Fitting a nanobody to a sheet of mixed chemistry

A binder that lands on beta strands has to deal with whatever side chains they present. On this target, an Actinomycetes protein of the polyketide cyclase / dehydrase and lipid transport family, greasy and aromatic groups lie among glutamates and arginines. The problem is to cover the greasy parts without leaving a charge buried and unpaired.

The target, possibly one domain of a larger protein: MPSVDVVDETFLAVPPEVVAAEFAAPASWARWWPDLSVAVDTDRGVQGIRWTVTGALVGSMEVWLEPVLDGTVLHYFLRADPSGPGGRPVPASPRRGAAEARRRQRAAKAVAFACKDRLEAGRAPGEPPPR

The starting nanobody: QVQLVESGGGLVQAGGSLRLSCAASGSIAKSYVMGWYRQAPGKQRELVATILSSGITIYADSVKGRFTISRDNAKNTVYLQMNSLKPEDTAVYYCRHKQFEIGSPSDYWGQGTQVTVSS

A model of the two together, with the target as the first chain:
């Protein structure tokens, strides 16, 4: 079992295809996760993306985009261990793993709210569909 | 596998109240979201209410202010308190449990419980 295990859910009042475009942009990944290197493992389009994670952590990161009414629930997952020699996973102690998970939970929520604030600000009632 | 057991449906007069329960059992993932959907005769299944792991709730406009979703994590049970019921609330109500594991999500539905609101 990975020693860092994060789950987060955030509702965004925009369609899933809009959210998917944000998470598909590699420039955003370096900004959001500066101490991680991510590579696409599985691209599910408007349903989400799974990445392989290296860098400060080694493991997997994933988003699932669930359409709910006219919006999206962003389900975020991180399952990883701190990186050790040779880039191999080294499980943290339960106390240190929980502390890292809390830090990553806060970071994941900050990313989700930044996306929410930006994307919802670009949406107004009655706006025509984007071209 | 996850099993869902709904209860609390029945017949009630307009203006009345019902409380639905959905208990989840089996191989419950660490990461899951539960909610309620309903399907009236001749209509498509629609969301009624969802509760996120953070406690945030999302309601359909048609039930906002009348229905309340809540969760008891110790019992893995979600409740739907339905107040000020109207005949248009008549439907089969389904509990949904969606859990997310690395690899793919798993989506479970209850068998449904009938709610009938007489005028």
């Amino acid at each position: 079992m990975p020693s860092v295990d994060v789950v987060d859910e955030t509702f965004l009042a925009v369609p899933p295809e809009v959210v998917a475009a944000e998470f598909a942009a590699p420039a955003s990944w370096a900004r959001w996760w500066p101490d991680l290197s991510v590579a696409v493992d599985t691209d599910r389009g408007v349903q989400g993306i799974r990445w392989t994670v290296t860098g400060a952590l080694v493991g997997s990161m994933e988003v699932w985009l669930e359409p709910v009414l006219d919006g999206t629930v962003l389900h975020y997952f991180l399952r990883a261990d701190p990186s050790g020699p040779g880039g191999r996973p080294v499980p943290a102690s339960p106390r240190r793993g929980a502390a890292e998970a809390r830090r990553r939970q806060r970071a994941a929520k900050a990313v989700a709210f930044a996306c929410k604030d930006r994307l919802e600000a670009g949406r107004a009632p009655g706006e025509p569909p984007p071209r | 596998q996850v099993q869902l057991v709904e209860s609390g449906g029945g017949l009630v007069q307009a203006g009345g109240s019902l409380r639905l329960s959905c208990a989840a059992s089996g191989s419950i993932a660490k990461s899951y979201v539960m909610g309620w959907y309903r399907q009236a005769p001749g209509k498509q299944r629609e969301l009624v209410a969802t509760i996120l792991s953070s406690g945030i709730t999302i309601y359909a406009d048609s039930v906002k202010g009348r229905f309340t979703i809540s969760r008891d994590n110790a019992k893995n049970t979600v409740y739907l308190q339905m107040n000020s019921l109207k005949p248009e609330d008549t439907a089969v109500y389904y509990c949904r449990h969606k859990q997310f594991e690395i690899g793919s999500p798993s989506d479970y539905w209850g068998q449904g419980t009938q709610v009938t609101v007489s005028s």

Every structure and binding change here is a computer's prediction, and none has been measured. Numbering runs sequentially along each chain, without an antibody scheme. All swaps are in the binder, and each variant is built on the current lead, which begins as the starting design.

In the binder's CDR3 loop, Phe100 rests against the target's Trp64, His75 and Phe77. Would phenylalanine 100 to glutamate tighten or loosen the grip?

Result: Loosen it, by prediction, and no reliable pose emerges. A charged group is probably a poor substitute for a ring among these aromatic side chains.

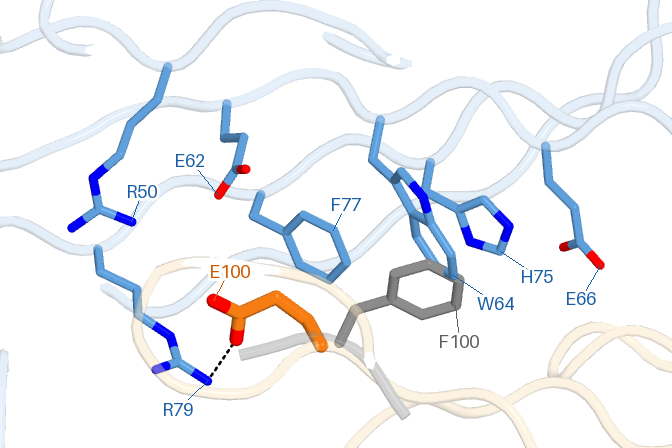
Phenylalanine 100 to glutamate near target Trp64, His75 and Phe77, with the old side chain gray, the new one orange and target residues blue. Throughout, dashed lines are the polar contacts of just the one model drawn; only those that persist from model to model count as bonds in the text.

Leu52 in CDR2 lies against target Glu9 and Val73, while Arg96 in CDR3 forms a salt bridge with target Glu66. If the binder carried leucine 52 to alanine and arginine 96 to glycine, would binding get stronger?

Result: No, it is expected to weaken, and the binder's placement becomes uncertain. Lost packing, the lost charge pair or both could be responsible.

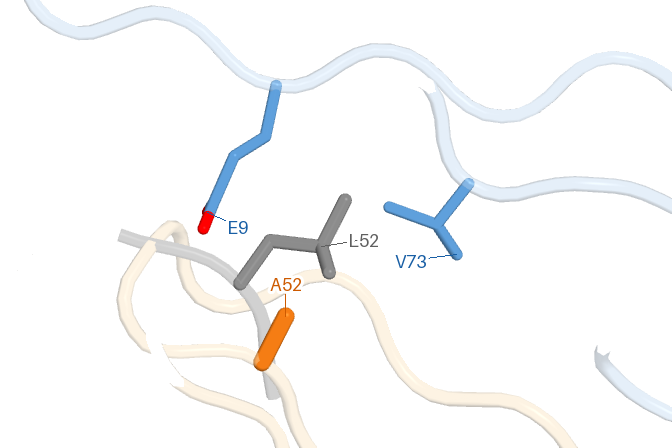
Leucine 52 to alanine, with target Glu9 and Val73.

Ser31 in CDR1 touches target Val7 and Phe77, and Pro105 in CDR3 touches target Trp64. In what direction, if any, would serine 31 to leucine and proline 105 to phenylalanine move binding?

Result: Sharply upward in the prediction, making this the current lead. Both new side chains keep the same partners and plausibly bury more greasy surface, though their shares cannot be separated. Elsewhere, binder Ser54 gains a hydrogen bond to target Glu9, and binder Lys98 packs and pairs with target Glu66.

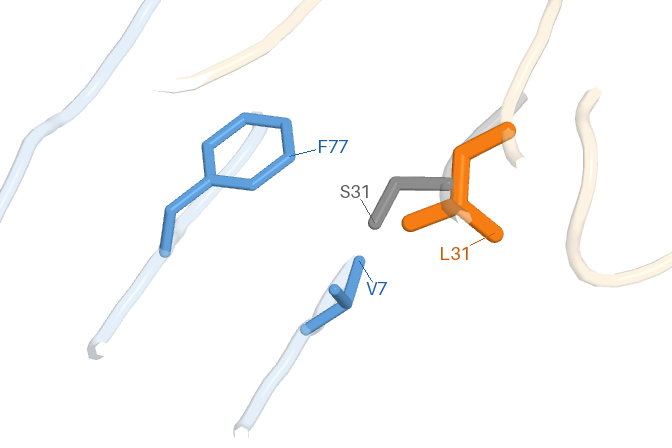
Serine 31 to leucine, with target Val7 and Phe77.

Ser54 hydrogen-bonds to target Glu9 through both backbone and side chain. Glu101 has a backbone hydrogen bond to target Trp64 and a salt bridge to target Arg79. Is a variant with serine 54 to arginine and glutamate 101 to isoleucine a downgrade?

Result: Yes, a large predicted downgrade. Arg54 keeps only the backbone bond, forming no salt bridge despite its charge. Ile101 loses both links and just grazes target Glu62 and Trp64. Shedding polar contacts in two loops likely explains the drop.

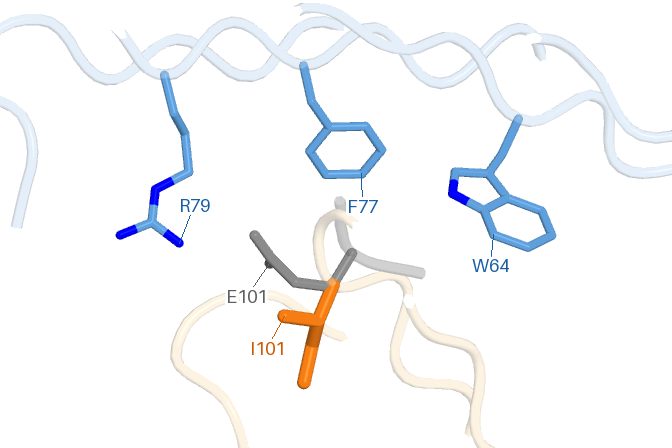
Glutamate 101 to isoleucine, with target Trp64, Phe77 and Arg79.

Ile56 in CDR2 only brushes target Glu9. Would isoleucine 56 to serine improve on the current lead?

Result: No, it is a predicted setback. Ser56 makes no lasting contact, and binder Ser54 loses a hydrogen bond to target Glu9. In this lead, the isoleucine may help position its neighbor.

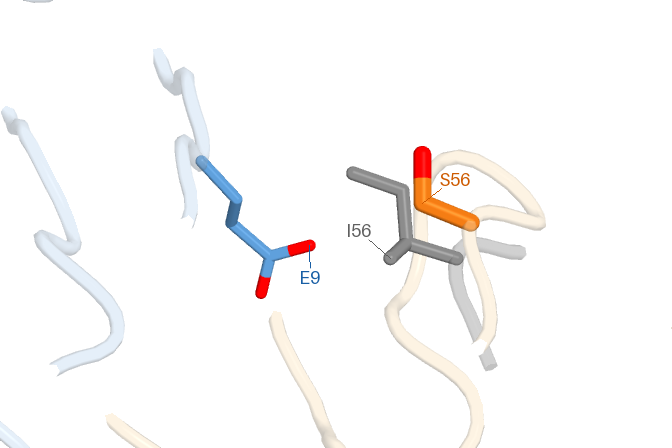
Isoleucine 56 to serine, with target Glu9.

Leu52 sits against target Glu9 and Val73, and Phe100 now touches target Glu66 as well as its three aromatic partners. Would leucine 52 to lysine and phenylalanine 100 to proline tighten or loosen the grip?

Result: Loosen it greatly, the prediction says, leaving no dependable pose. Lysine brings charge to a partly greasy spot, while proline removes the aromatic ring and constrains the backbone. Either could do the damage.

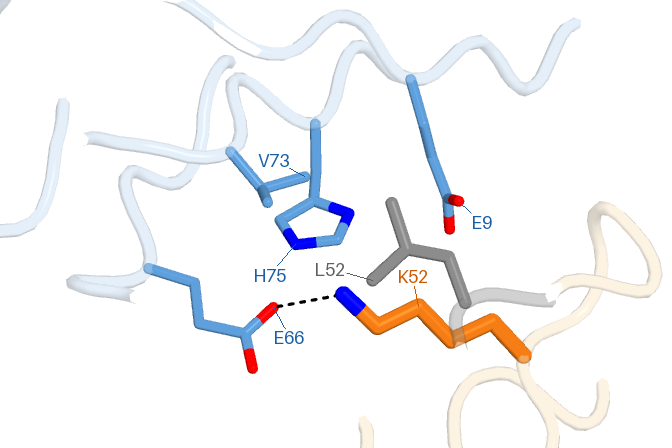
Leucine 52 to lysine, with target Glu9, Glu66, Val73 and His75.

Ser54 has its two bonds to target Glu9, and Gly103 in CDR3 makes a backbone hydrogen bond to target Glu62. With serine 54 to aspartate and glycine 103 to leucine, would binding get stronger?

Result: No, computed binding is far weaker. Asp54 puts a negative charge beside target Glu9, which should repel it. Leu103 keeps the backbone bond and reaches target Arg50, but binder Glu101 loses both its links and binder Ile102 leaves target Ser60. The added bulk may displace the loop.

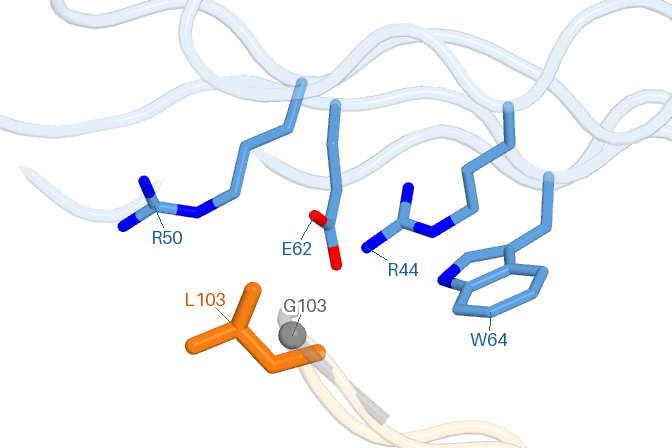
Glycine 103 to leucine, with target Arg44, Arg50, Glu62 and Trp64.

Next to Gly103 and its bond to target Glu62, Ile102 lies across target Ser60, Phe77 and Arg79. Which way would isoleucine 102 to tyrosine and glycine 103 to tyrosine move binding?

Result: Downward, as modelled. Tyr102 keeps only target Arg79, and Tyr103 trades the backbone bond for contact with target Arg50. Binder Glu101 again loses both links, and binder Phe100 slips off target Glu66. Two rings may be more than this turn can accommodate.

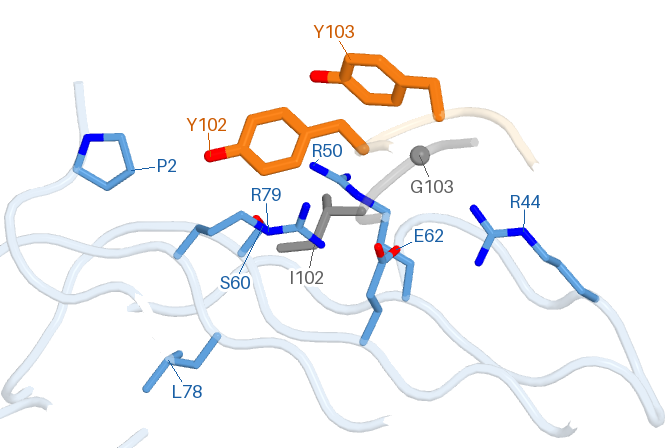
Isoleucine 102 and glycine 103 each to tyrosine, with target Arg50, Ser60, Glu62 and Arg79.

Ser53 in CDR2 also bonds to target Glu9 by backbone and side chain, while Ser104 in CDR3 skims target Trp64. Should serine 53 to lysine with serine 104 to isoleucine count as a downgrade?

Result: Yes, a steep one in the prediction. Lys53 retains only the backbone bond, Ile104 still hardly meets the tryptophan, and binder Glu101 loses both links. A short hydroxyl seems to suit target Glu9 better than a long positive chain, though either swap could contribute.

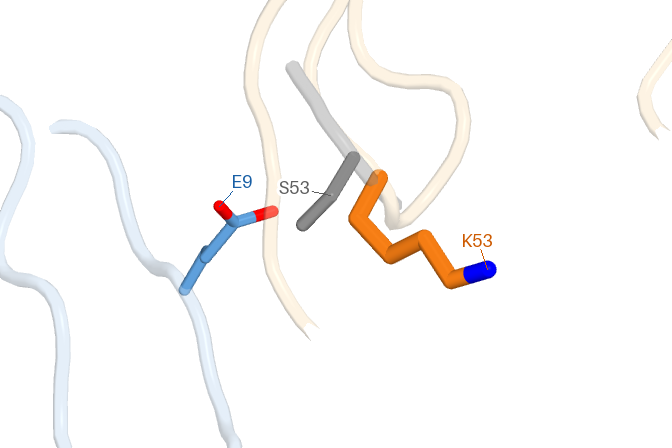
Serine 53 to lysine, with target Glu9.

Ile102 covers target Ser60, Phe77 and Arg79, and Phe105 leans on target Trp64. Would isoleucine 102 to methionine and phenylalanine 105 to serine improve the lead?

Result: No, a major setback is predicted. Met102 keeps those partners and adds target Glu62, and Ser105 still meets the tryptophan. However, binder Ser54 loses a bond to target Glu9 and binder Lys98 parts from target Glu66, suggesting that the binder has shifted.

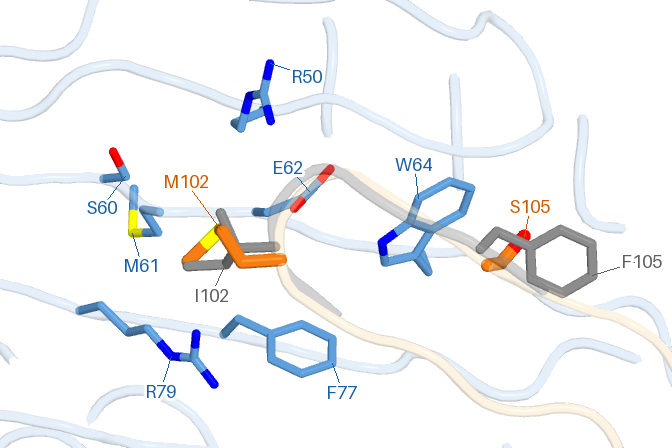
Isoleucine 102 to methionine and phenylalanine 105 to serine, with target Ser60, Glu62, Trp64, Phe77 and Arg79.

Ile58 in CDR2 fills a greasy patch formed by target Phe11, Val68 and Leu69. Would isoleucine 58 to phenylalanine tighten or loosen the grip?

Result: Loosen it, according to the prediction. The ring keeps target Phe11 and Val68 but exchanges Leu69 for Val73. That modest change does not clearly explain the loss.

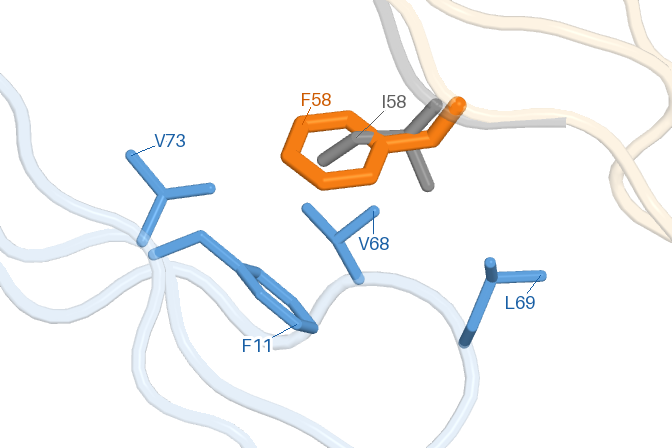
Isoleucine 58 to phenylalanine, with target Phe11, Val68, Leu69 and Val73.

Phe105 has a single partner, target Trp64. Would phenylalanine 105 to alanine, by itself, make binding stronger?

Result: No, it is predicted to be much weaker. Ala105 still touches the tryptophan and binder Arg96 regains its salt bridge to target Glu66, but binder Lys98 loses its own, and Ser54 loses a bond to target Glu9. The resemblance to the Ser105 variant suggests that a very small side chain here changes how the whole binder sits.

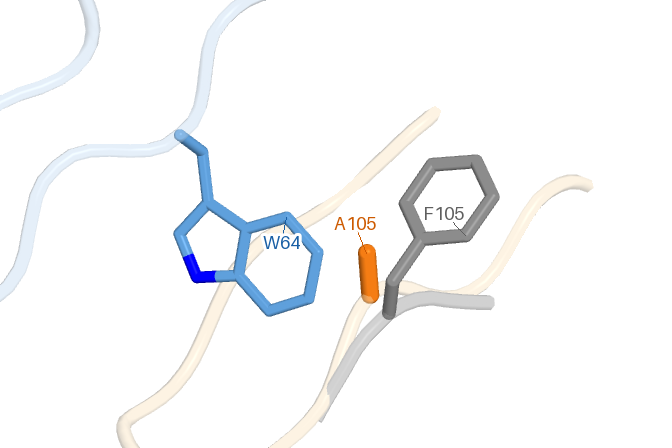
Phenylalanine 105 to alanine, with target Trp64.

The lead still has Ile58 on target Phe11, Val68 and Leu69, and Phe105 on target Trp64. In what direction would isoleucine 58 to phenylalanine together with phenylalanine 105 to asparagine move binding?

Result: Upward in the prediction, and this becomes the current lead. Phe58 now holds all three greasy partners, and Asn105 stays on the tryptophan. Binder Ile102 adds target Glu62, and binder Gly103 gains a backbone bond to target Arg44. Since Phe58 alone fared worse, asparagine makes the difference in this pairing, perhaps by letting both loops settle. It is untested without Phe58.

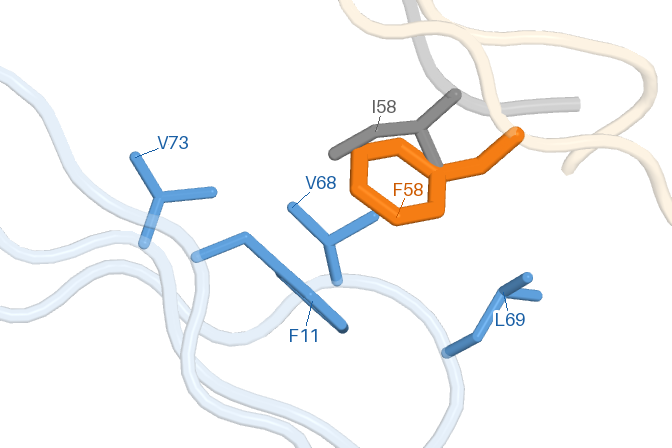
Isoleucine 58 to phenylalanine, with target Phe11, Val68, Leu69 and Val73.

In this lead, Ile56 has no stable contact with the target. Is isoleucine 56 to serine a downgrade here?

Result: No, it is essentially a lateral move in predicted binding, and the lead stands. Ser56 finds no partner either, and binder Gly103 loses its bond to target Arg44 at no evident cost. The price of this swap apparently depends on the rest of the design.

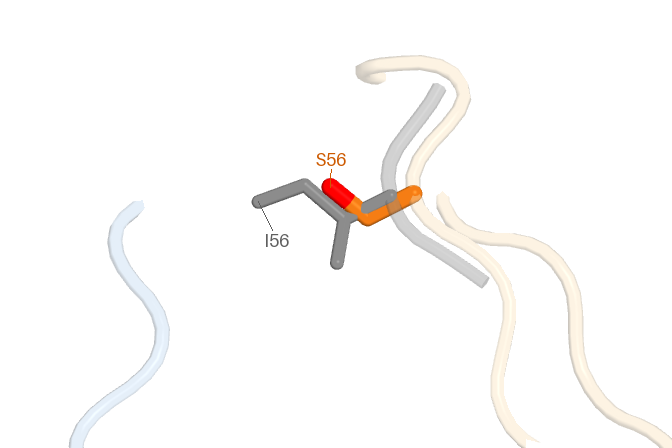
Isoleucine 56 to serine, with no target residue near enough to draw.

Leu31 rests on target Val7, His75 and Phe77, and Leu52 on target Glu9 and Val73. Would leucine 31 to isoleucine and leucine 52 to phenylalanine give a better binder?

Result: No, the expected setback is large. Ile31 keeps its partners and adds target Glu9. Phe52 leaves that glutamate to touch target Val68, Val73 and His75, and binder Lys98 stops packing against target Glu66. Both swaps remain hydrophobic, so shape is the likelier problem.

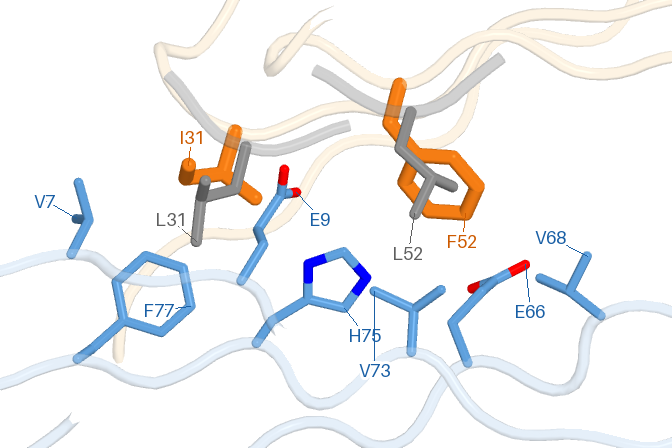
Leucine 31 to isoleucine and leucine 52 to phenylalanine, with target Val7, Glu9, Val68, Val73, His75 and Phe77.

Thr50 in CDR2 only just reaches target Val68. Would threonine 50 to proline tighten or loosen the grip?

Result: Tighten it, as computed, and the variant takes the lead. Pro50 sits properly against the valine, probably because its nonpolar ring suits that surface better than threonine's partly polar side chain.

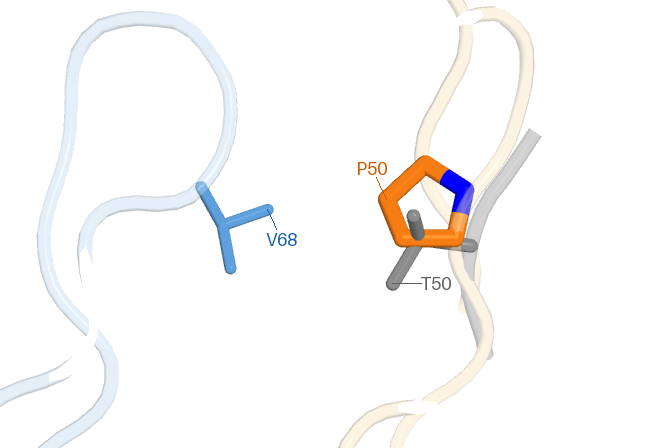
Threonine 50 to proline, with target Val68.

That variant is the best overall, with a confidently modelled interface and far stronger predicted binding than the start. It carries Leu31, Pro50, Phe58 and Asn105.

Its sequence: QVQLVESGGGLVQAGGSLRLSCAASGSIAKLYVMGWYRQAPGKQRELVAPILSSGITFYADSVKGRFTISRDNAKNTVYLQMNSLKPEDTAVYYCRHKQFEIGSNSDYWGQGTQVTVSS

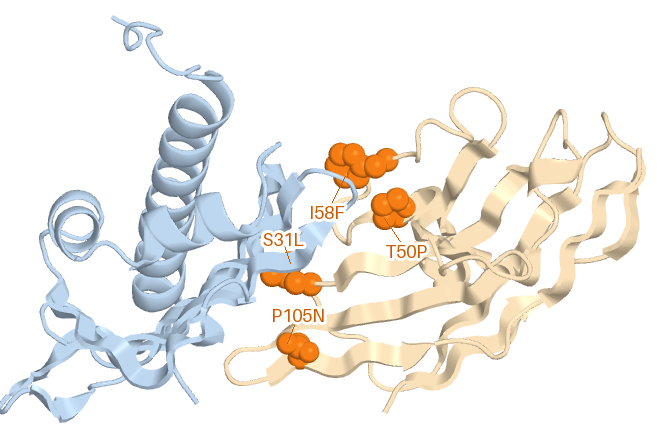
The final complex, with the target pale blue, the binder pale orange and side chains that differ from the start as orange spheres.

The predictions favor well-fitted nonpolar cover for this target's greasy areas. Binder Phe100 lies on target Trp64, His75 and Phe77, flanked by binder Leu31 and Ile102. Binder Pro50, Leu52 and Phe58 share the patch around target Phe11, Val68, Leu69 and Val73. Phe58 is favored only alongside Asn105, and position 105 does well with phenylalanine or asparagine depending on that context.

For the target's charges, the predictions favor specific partners from the binder: serines at 53 and 54 for Glu9, Arg96 and Lys98 for Glu66, Glu101 for Arg79, and a glycine at 103 whose backbone meets Glu62. They argue against glutamate at 100 and alanine at 105. With less certainty, since these swaps came in pairs, they also disfavor charges at 52 to 54, bulk at 103 and serine at 105.